# Design review: a minibinder against a cyanobacterial DUF4351 protein

The target is a DUF4351 domain-containing protein from Cyanophyceae.

Target sequence: MQQIMRWDMTVLRESPWYQEILQEGVTQGIEQGIEQGIEQGIQQGVARGIEQGIQQGIQQERRGSLERILKLRFSEIPVEISIKIQALTLEQLEELMATALTVNSLDEFTQHLPN

Starting binder sequence: SPLSGYPPSAILALLLATMREADSIARDFVGRESADVLDGDGGPDDNARAIAAILRRGMRYVRSFYVKALDLAVELLREQQ

Modelled complex:
């Protein structure tokens, strides 16, 4: 565990993506869905908007990650599954990432979704 | 890859730790950059636009880490199955 975590943190910190973010501003044409959540948070007040924007942005990225796993493994994500993913808490999203990486079919994955 | 042969649970734990680290770095970046904006001379509308841009930059960082980490984790798990 510790050796695995140390190696991956080193690779990520040295990655070209990390360095580009530190040295450059937002790349044009990036992800309007995340921007909508952030802008809504800012309109509600500066201090609360910053906190809400961070929380909404991270939760949206975790939803995108779960959908990315399913798309990479099973090619298609039915609309019904996407709708259920939108309602998940961050804790549920983390638990279902393990499921998405280990199930053998999309049908098996859907058996773990909450009602 | 140096992670070849690890069990799926270890790969998942590494993925989640990586995502949480990226979240922490982005929170620190957004916090420091937003504080600098609020300490300046800008009006509320200019500040809101600058902070929205800072948040977008932070979330782009998070996404780039997530995409790379997820692609690696999927590849490693496929090699073990």
């Amino acid at each position: 565990m510790q050796q695995i975590m140390r190696w991956d943190m080193t690779v990520l910190r040295e990655s070209p993506w990390y360095q580009e973010i530190l040295q450059e501003g937002v790349t044009q044409g990036i992800e309007q869905g995340i921007e909508q959540g952030i802008e809504q948070g800012i309109q509600q007040g500066v201090a609360r908007g910053i906190e809400q924007g961070i929380q909404q942005g991270i939760q949206q990225e975790r939803r995108g990650s779960l959908e990315r796993i399913l798309k990479l493994r099973f090619s298609e994500i039915p609309v019904e599954i996407s709708i259920k993913i939108q309602a998940l808490t961050l804790e549920q999203l983390e638990e279902l990432m393990a499921t998405a990486l280990t199930v053998n079919s999309l049908d098996e994955f859907t058996q773990h979704l909450p009602n | 890859s140096p992670l070849s042969g690890y069990p799926p649970s270890a790969i998942l734990a590494l993925l989640l730790a990586t995502m949480r680290e990226a979240d922490s770095i982005a929170r620190d970046f957004v916090g420091r950059e937003s504080a600098d904006v609020l300490d300046g001379d800008g009006g509320p509308d200019d500040n809101a636009r600058a902070i929205a841009a800072i948040l977008r930059r932070g979330m782009r960082y998070v996404r780039s880490f997530y995409v790379k980490a997820l692609d690696l984790a999927v590849e490693l798990l496929r090699e073990q199955q």

Nothing here has been measured in the laboratory: all structures and effects on binding are computed predictions.

## 1. Leu72 to Ile

Leu72, in the binder's second helix, rests against target Trp7. With isoleucine there, predicted binding is about the same, and the starting design remains the running best.

Ile72 has no stable partner, and the binder shifts. Its Arg27 gains a salt bridge to target Glu51, while its Thr18 and Arg60 leave target Leu12 and Ile30. The gain may offset the losses.

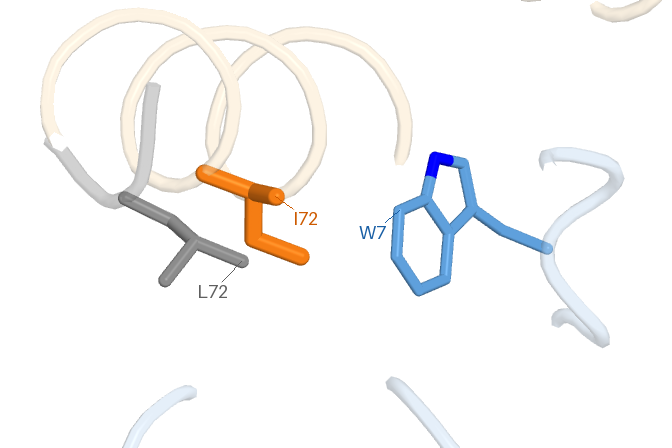
Binder Leu72 to Ile near target Trp7, with the old side chain gray, the new one orange and the target's residues blue. Each close-up shows one of several predicted models, with close polar atoms joined by dashes; some don't hold up in repeat predictions, and the text doesn't count them.

## 2. Pro2 to Tyr

Pro2, in the binder's opening loop, also touches target Trp7. Tyrosine makes little difference to predicted binding and is not kept.

The ring finds no lasting contact, and binder Arg56 and Met59 lose touch with target Glu35 and Ile34. Neither these interactions nor the proline's appear essential.

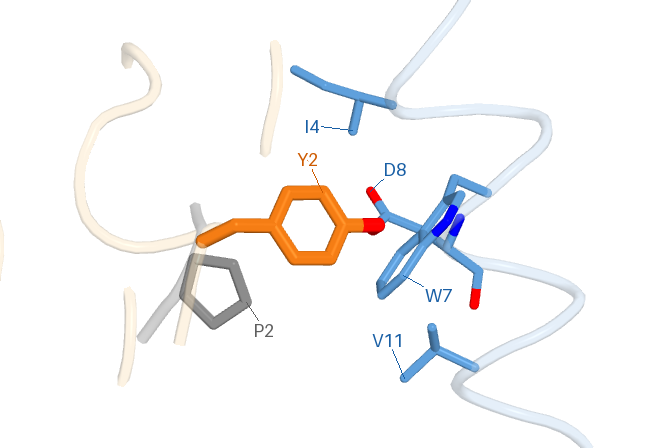
Binder Pro2 to Tyr, with target Ile4, Trp7, Asp8 and Val11.

## 3. Asp23 to Thr

In the binder's first helix, Asp23 lies against target Ile58 and forms a salt bridge with target Arg62. Predicted binding is much weaker with threonine, so aspartate stays.

The variant cannot be placed reliably on the target, leaving its contacts unknown. A likely cause is the loss of the negative charge that pairs with Arg62.

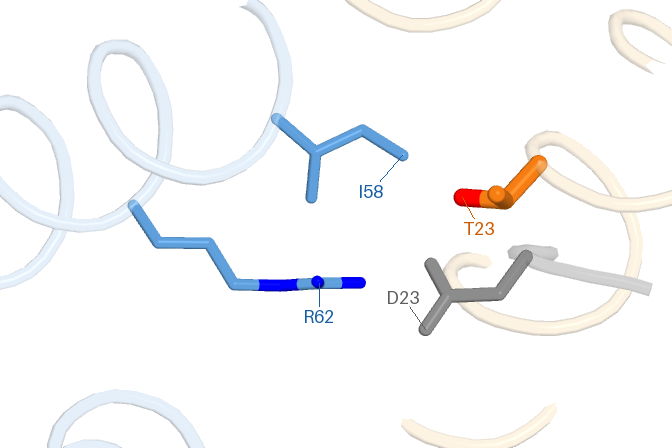
Binder Asp23 to Thr beside target Ile58 and Arg62.

## 4. Asp23 to Thr and Lys68 to Glu

This variant replaces Asp23, the partner of target Arg62, and reverses the charge of second-helix Lys68, which touches target Trp17. The pair gives far weaker predicted binding and is dropped.

No dependable arrangement of the complex emerges. Thr23 does comparable damage alone, so the result says little about Glu68.

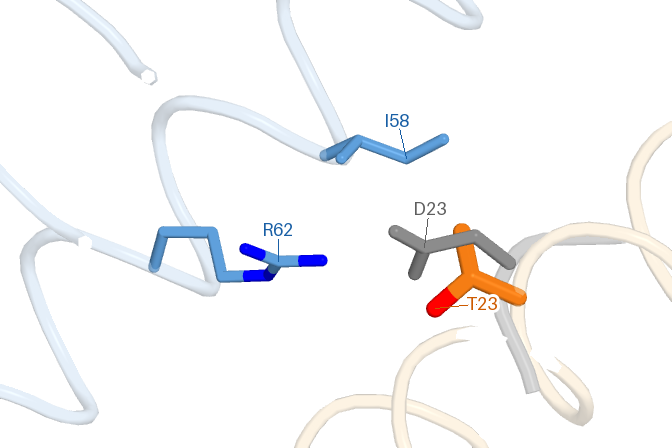
Binder Asp23 to Thr, overlaid on the earlier design's pose, with target Ile58 and Arg62.

## 5. Met19 to Val

Met19 reaches from the binder's first helix to target Arg62 and Met97. Valine makes predicted binding much weaker, and the running best is unchanged.

The binder's position becomes uncertain. Valine is probably too short to fill the space that methionine occupies, and its branching next to the backbone is less suited to a helix.

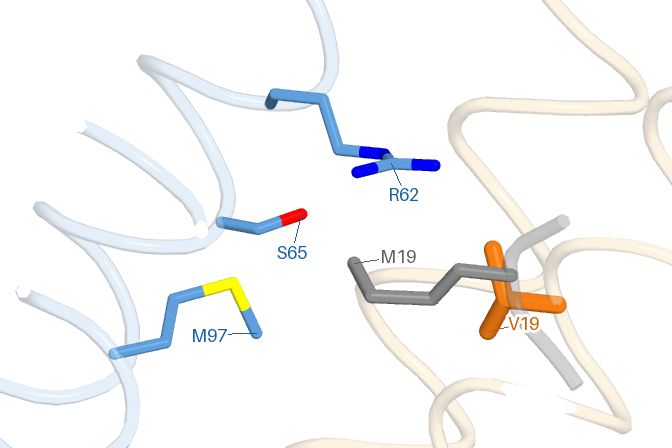
Binder Met19 to Val, overlaid on the earlier design's pose, with target Arg62, Ser65 and Met97.

## 6. Phe65 to Asp

Binder Phe65, in the second helix, sits against target Leu12 and Tyr18. Predicted binding is stronger with aspartate, and this variant becomes the running best.

Asp65 makes no consistent target contact. The pose shifts, separating binder Thr18 from target Leu12, and binder Glu21 from target Met9 and Arg13. These losses do not explain the improvement. Possibly, removing the bulky ring lets the two proteins settle together more comfortably.

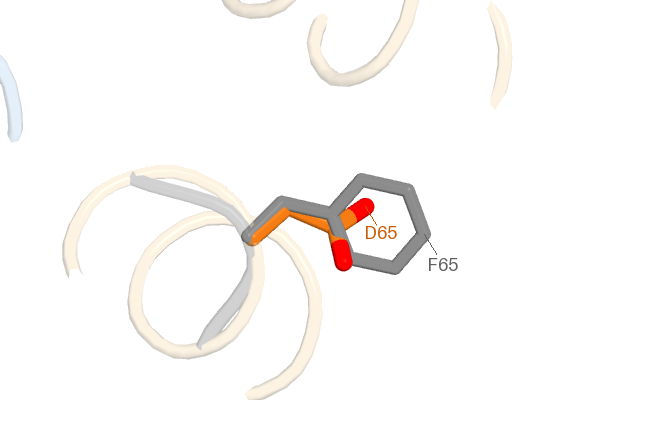
Binder Phe65 to Asp, with the old binder overlaid on the new pose and no target residue near enough to draw.

## 7. Asp23 to Leu and Tyr66 to Ser

Both binder residues engage target Arg62: Asp23 by a salt bridge, and second-helix Tyr66 by a hydrogen bond and packing that extends to target Glu61. With leucine and serine in their places, predicted binding is far weaker. Neither change is kept.

The modelled complex is too uncertain to interpret. Stripping Arg62 of these partners is a plausible cause, though the effects of the changes cannot be separated.

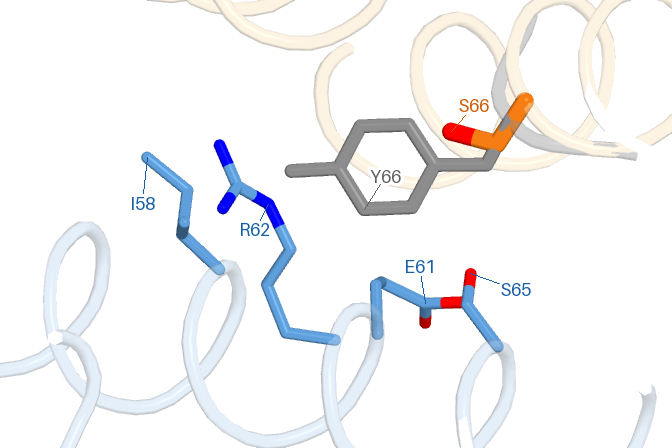
Binder Tyr66 to Ser, overlaid on the earlier design's pose, with target Ile58, Glu61, Arg62 and Ser65.

## 8. Ser34 to Phe and Leu77 to Ile

Ser34, in the binder's first helix, only grazes target Ile50, while Leu77, in the second, meets target Leu101. Together the changes make predicted binding much weaker, and both are discarded.

There is no trustworthy pose to inspect. Phenylalanine may crowd the target, or isoleucine may fit poorly against Leu101, but neither is tested alone.

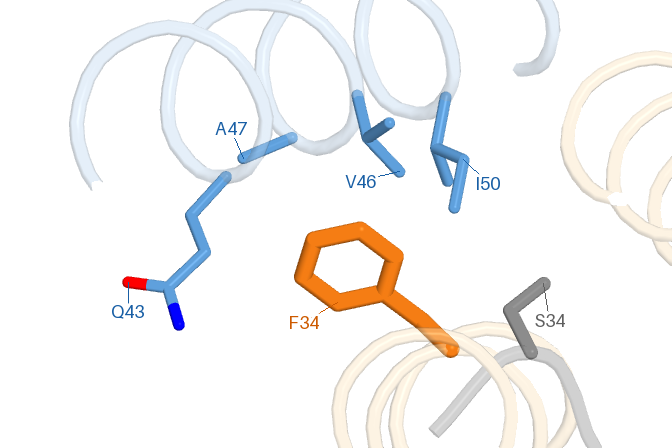
Binder Ser34 to Phe, with target Gln43, Val46, Ala47 and Ile50.

## 9. Asp23 to Ser

Here a small polar residue replaces binder Asp23 beside target Ile58 and Arg62. The result is far weaker predicted binding, so the running best stands.

The binder has no well-defined placement. Serine lacks threonine's branching yet fares similarly, suggesting that the shared problem is the missing carboxylate. A neutral hydroxyl can form hydrogen bonds but cannot pair charges with arginine.

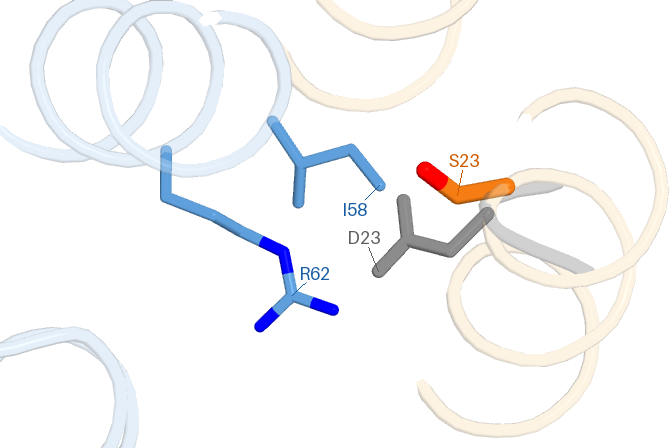
Binder Asp23 to Ser, overlaid on the earlier design's pose, with target Ile58 and Arg62.

## 10. Tyr66 to Met

Binder Tyr66 lies across target Glu61 and Arg62 and hydrogen-bonds to the latter. Predicted binding is weaker with methionine, and tyrosine is retained.

Met66 still touches Glu61 but no longer engages Arg62. The pose shifts, and binder Arg27 and Arg63 lose their packing against target Ile58 and Glu61. A flexible nonpolar chain seems to replace only part of what the ring and hydroxyl provide.

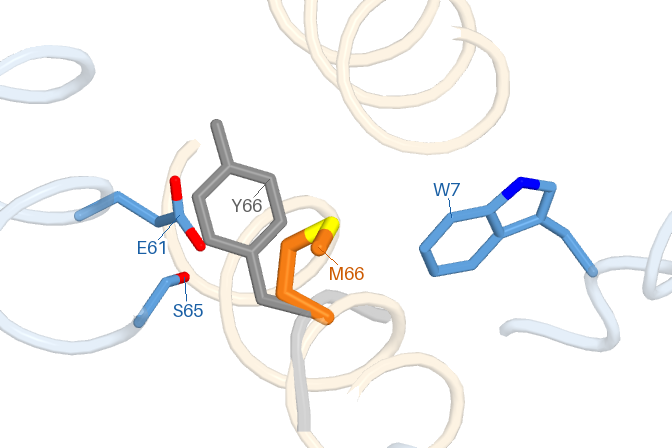
Binder Tyr66 to Met, with the old binder overlaid on the new pose, near target Trp7, Glu61 and Ser65.

## 11. Arg63 to Ser

Arg63, in the binder's second helix, lies alongside target Glu61 and forms a salt bridge with it. Serine leaves predicted binding much weaker and is not carried forward.

How this variant would sit on the target is unclear. Serine has neither arginine's reach nor its positive charge, so losing the bridge is the likely cost.

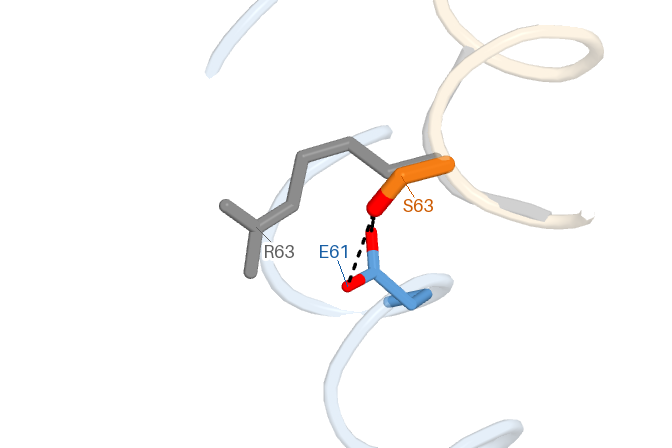
Binder Arg63 to Ser beside target Glu61.

## 12. Gly31 to His

Gly31 lies in the binder's first helix and has no regular contact with the target. Histidine gives stronger predicted binding and joins Asp65 in the running best.

His31 hydrogen-bonds to target Glu51 and leans on target Ile54, while binder Arg27 loses contact with target Ile58. The ring probably helps by offering both a polar group and a flat packing surface. Replacing glycine may also steady the helix.

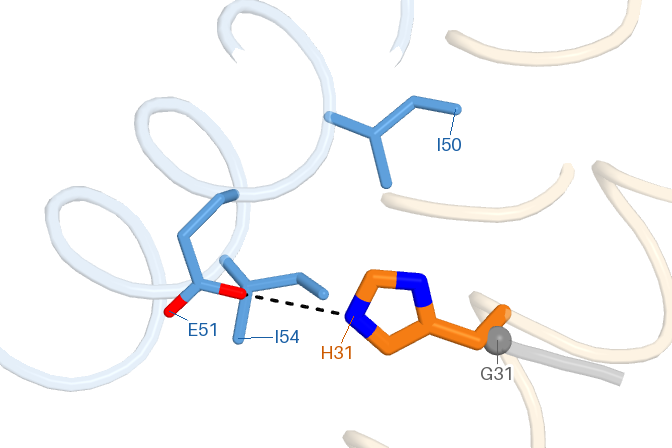
Binder Gly31 to His, with target Ile50, Glu51 and Ile54.

## 13. Arg27 to Leu and Tyr66 to Met

In the running best, first-helix Arg27 forms a salt bridge with target Glu51 and touches target Ile54, while binder Tyr66 engages target Glu61 and Arg62. Predicted binding is far weaker after both changes, and neither is adopted.

The prediction yields no credible pose. Met66 alone costs less in variant 10, hinting that losing the Arg27 bridge adds to the damage, although that comparison comes from a binder without His31.

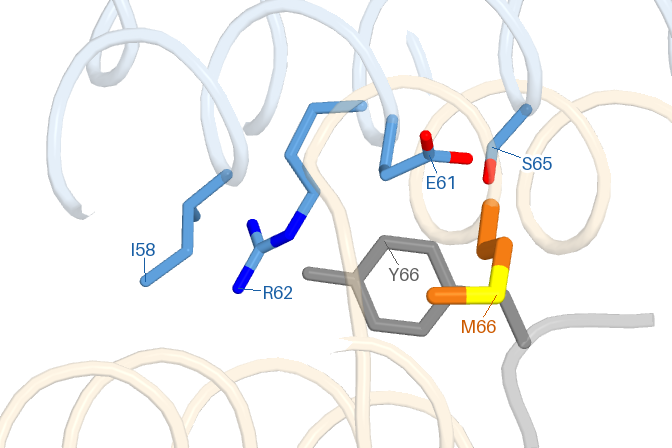
Binder Tyr66 to Met, overlaid on the earlier design's pose, with target Ile58, Glu61, Arg62 and Ser65.

## 14. Leu12 to Val and Asp65 to Val

Leu12, in the binder's first helix, contacts target Ala98 and Leu101, whereas binder Asp65 has no settled partner. With valine at both positions, predicted binding is stronger. This becomes the running best, with His31 retained.

Val12 keeps the same neighbours, and Val65 brushes target Ile21, Leu22 and Gly25. As the pose shifts, binder Arg20 moves away from the like charge of target Arg62, and binder Val67 leaves target Arg68. Reduced repulsion and a better nonpolar match at binder position 65 could both help, but neither change can be credited separately.

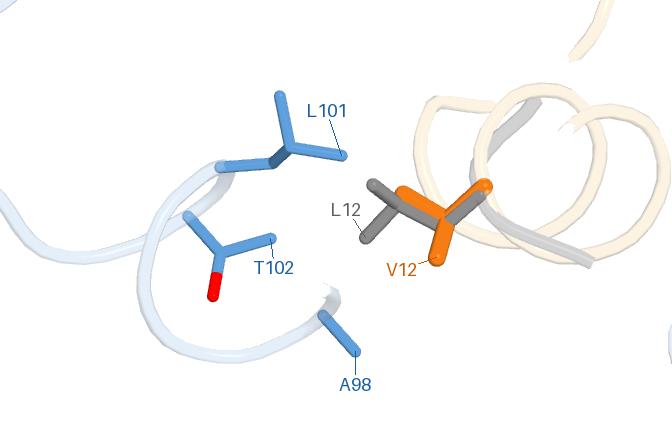
Binder Leu12 to Val, with the old binder overlaid on the new pose, near target Ala98, Leu101 and Thr102.

## 15. Arg20 to Lys and Asp23 to Tyr

Arg20 and Asp23, on the binder's first helix, form salt bridges with target Glu94 and Arg62 respectively. Much weaker predicted binding follows their replacement, and the variant is set aside.

Its contacts cannot be assigned with confidence. Lysine preserves a charge while tyrosine removes one, so the other results at position 23 make Tyr23 the likelier cause. Lys20 may still contribute.

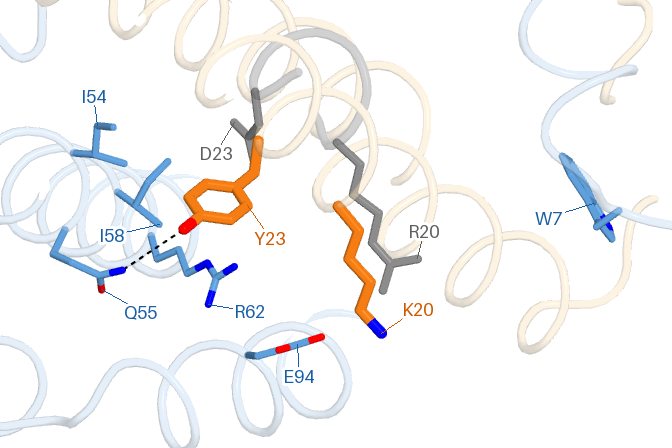
Binder Arg20 to Lys and Asp23 to Tyr, with target residues including Ile58, Arg62 and Glu94.

## 16. Leu55 to Tyr and Val62 to Tyr

On the binder's second helix, Leu55 nestles among target Ile38, Ile42, Gly53 and Ile54, and Val62 touches target Glu61. Predicted binding is much weaker with the two tyrosines, so the running best holds.

No convincing complex is modelled. Large rings may be too bulky where the helices approach closely, though either change could be responsible.

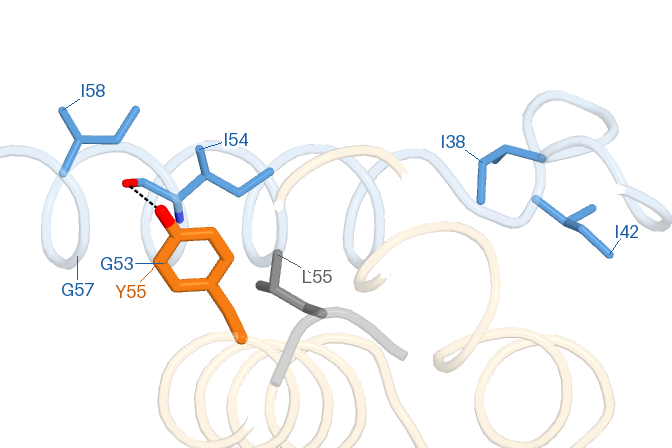
Binder Leu55 to Tyr, with target Ile38, Ile42, Gly53, Ile54, Gly57 and Ile58.

## 17. Leu14 to Met

Binder Leu14, in the first helix, rests on target Leu12 and Trp17. Methionine leaves predicted binding essentially unchanged, and leucine stays.

Met14 keeps target Trp17 and trades target Leu12 for Trp7. This looks like an even exchange of hydrophobic contacts.

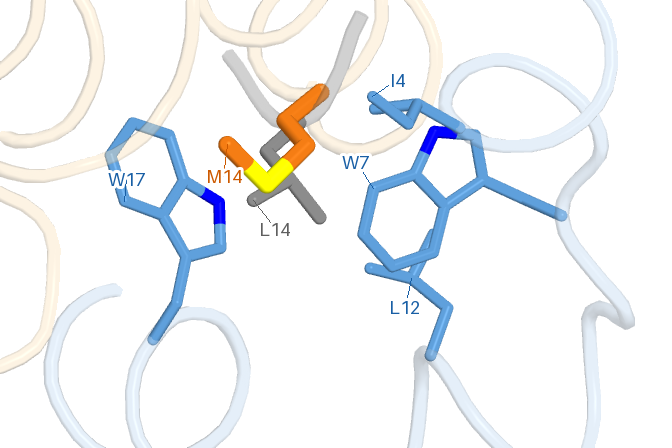
Binder Leu14 to Met, with target Ile4, Trp7, Leu12 and Trp17.

## 18. Ala13 to Gln

Ala13, in the binder's first helix, lightly touches target Ile4 and Leu12. Predicted binding is much the same with glutamine, which is not kept.

Gln13 forms no persistent contact. Elsewhere, binder Val65 settles against target Ile21 and Leu22, and binder Val67 against target Arg68, apparently without much net benefit.

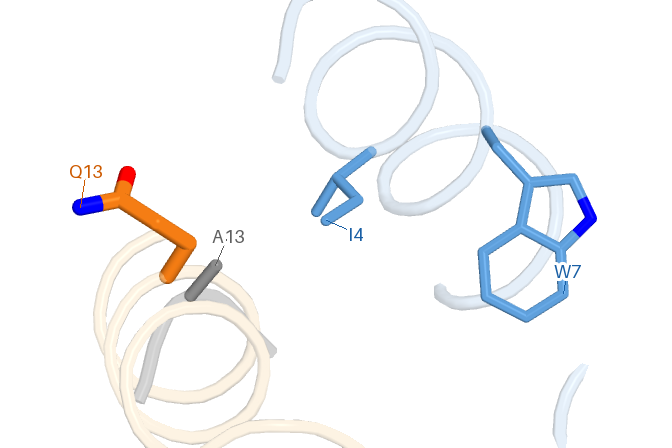
Binder Ala13 to Gln, with target Ile4 and Trp7.

## 19. Leu70 to Ile

Leu70, in the binder's second helix, sits against target Ser65, Arg68 and Ile69. Isoleucine makes predicted binding stronger and enters the running best.

Ile70 keeps those neighbours and adds target Met97, which binder Leu16 now touches too. Binder Val65 and Val67 gain packing with target Leu22 and Arg68, but those contacts also appear in variant 18 without benefit. A closer fit around Met97 is therefore the likelier explanation.

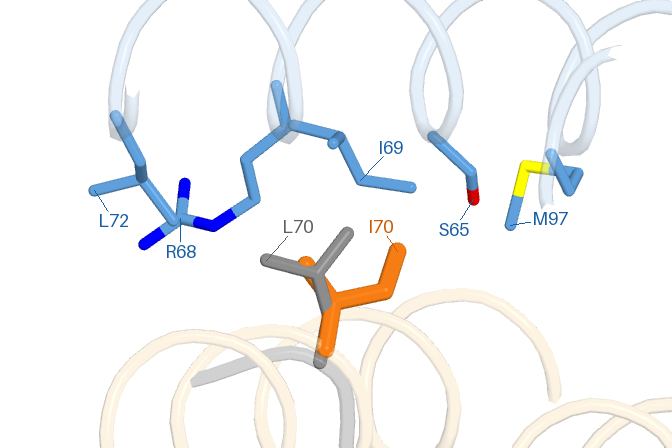
Binder Leu70 to Ile, with target Ser65, Arg68, Ile69, Leu72 and Met97.

## The overall best design

Variant 19 is the best of the series, with a confidently modelled interface and far stronger predicted binding than the start. It carries Leu12 to Val, Gly31 to His, Phe65 to Val (by way of Asp) and Leu70 to Ile.

Final binder sequence: SPLSGYPPSAIVALLLATMREADSIARDFVHRESADVLDGDGGPDDNARAIAAILRRGMRYVRSVYVKAIDLAVELLREQQ

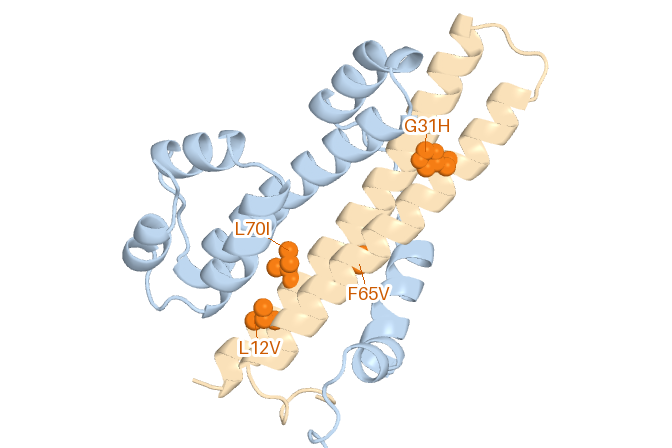
The whole final complex, with the target pale blue, the binder pale orange and side chains that differ from the start as orange spheres.

## What this target wants from a binder

The predictions favor complementary partners for target Glu61 and Arg62. On the binder, that means a negative Asp23, a positive Arg63, a long nonpolar Met19, and Tyr66 with its ring and hydroxyl. Single changes at each of these positions weaken predicted binding. Binder Arg20, Arg27 and Asp71 also form salt bridges, with target Glu94, Glu51 and Arg68, though their individual value is untested.

Around this centre, the predictions favor histidine at binder position 31, facing target Glu51 and Ile54, and isoleucine at 70, reaching target Met97. At binder position 65, smaller residues fare better than phenylalanine. The valines at 12 and 65 are supported only as a pair, and the case for keeping binder Ser34, Leu55, Val62 and Leu77 likewise rests on combined changes. Binder positions 2, 13, 14 and 72 each tolerate the substitution tried.

The predictions argue against neutralizing binder Asp23 or Arg63, shortening Met19, removing the Tyr66 ring, or placing tyrosines at both 55 and 62.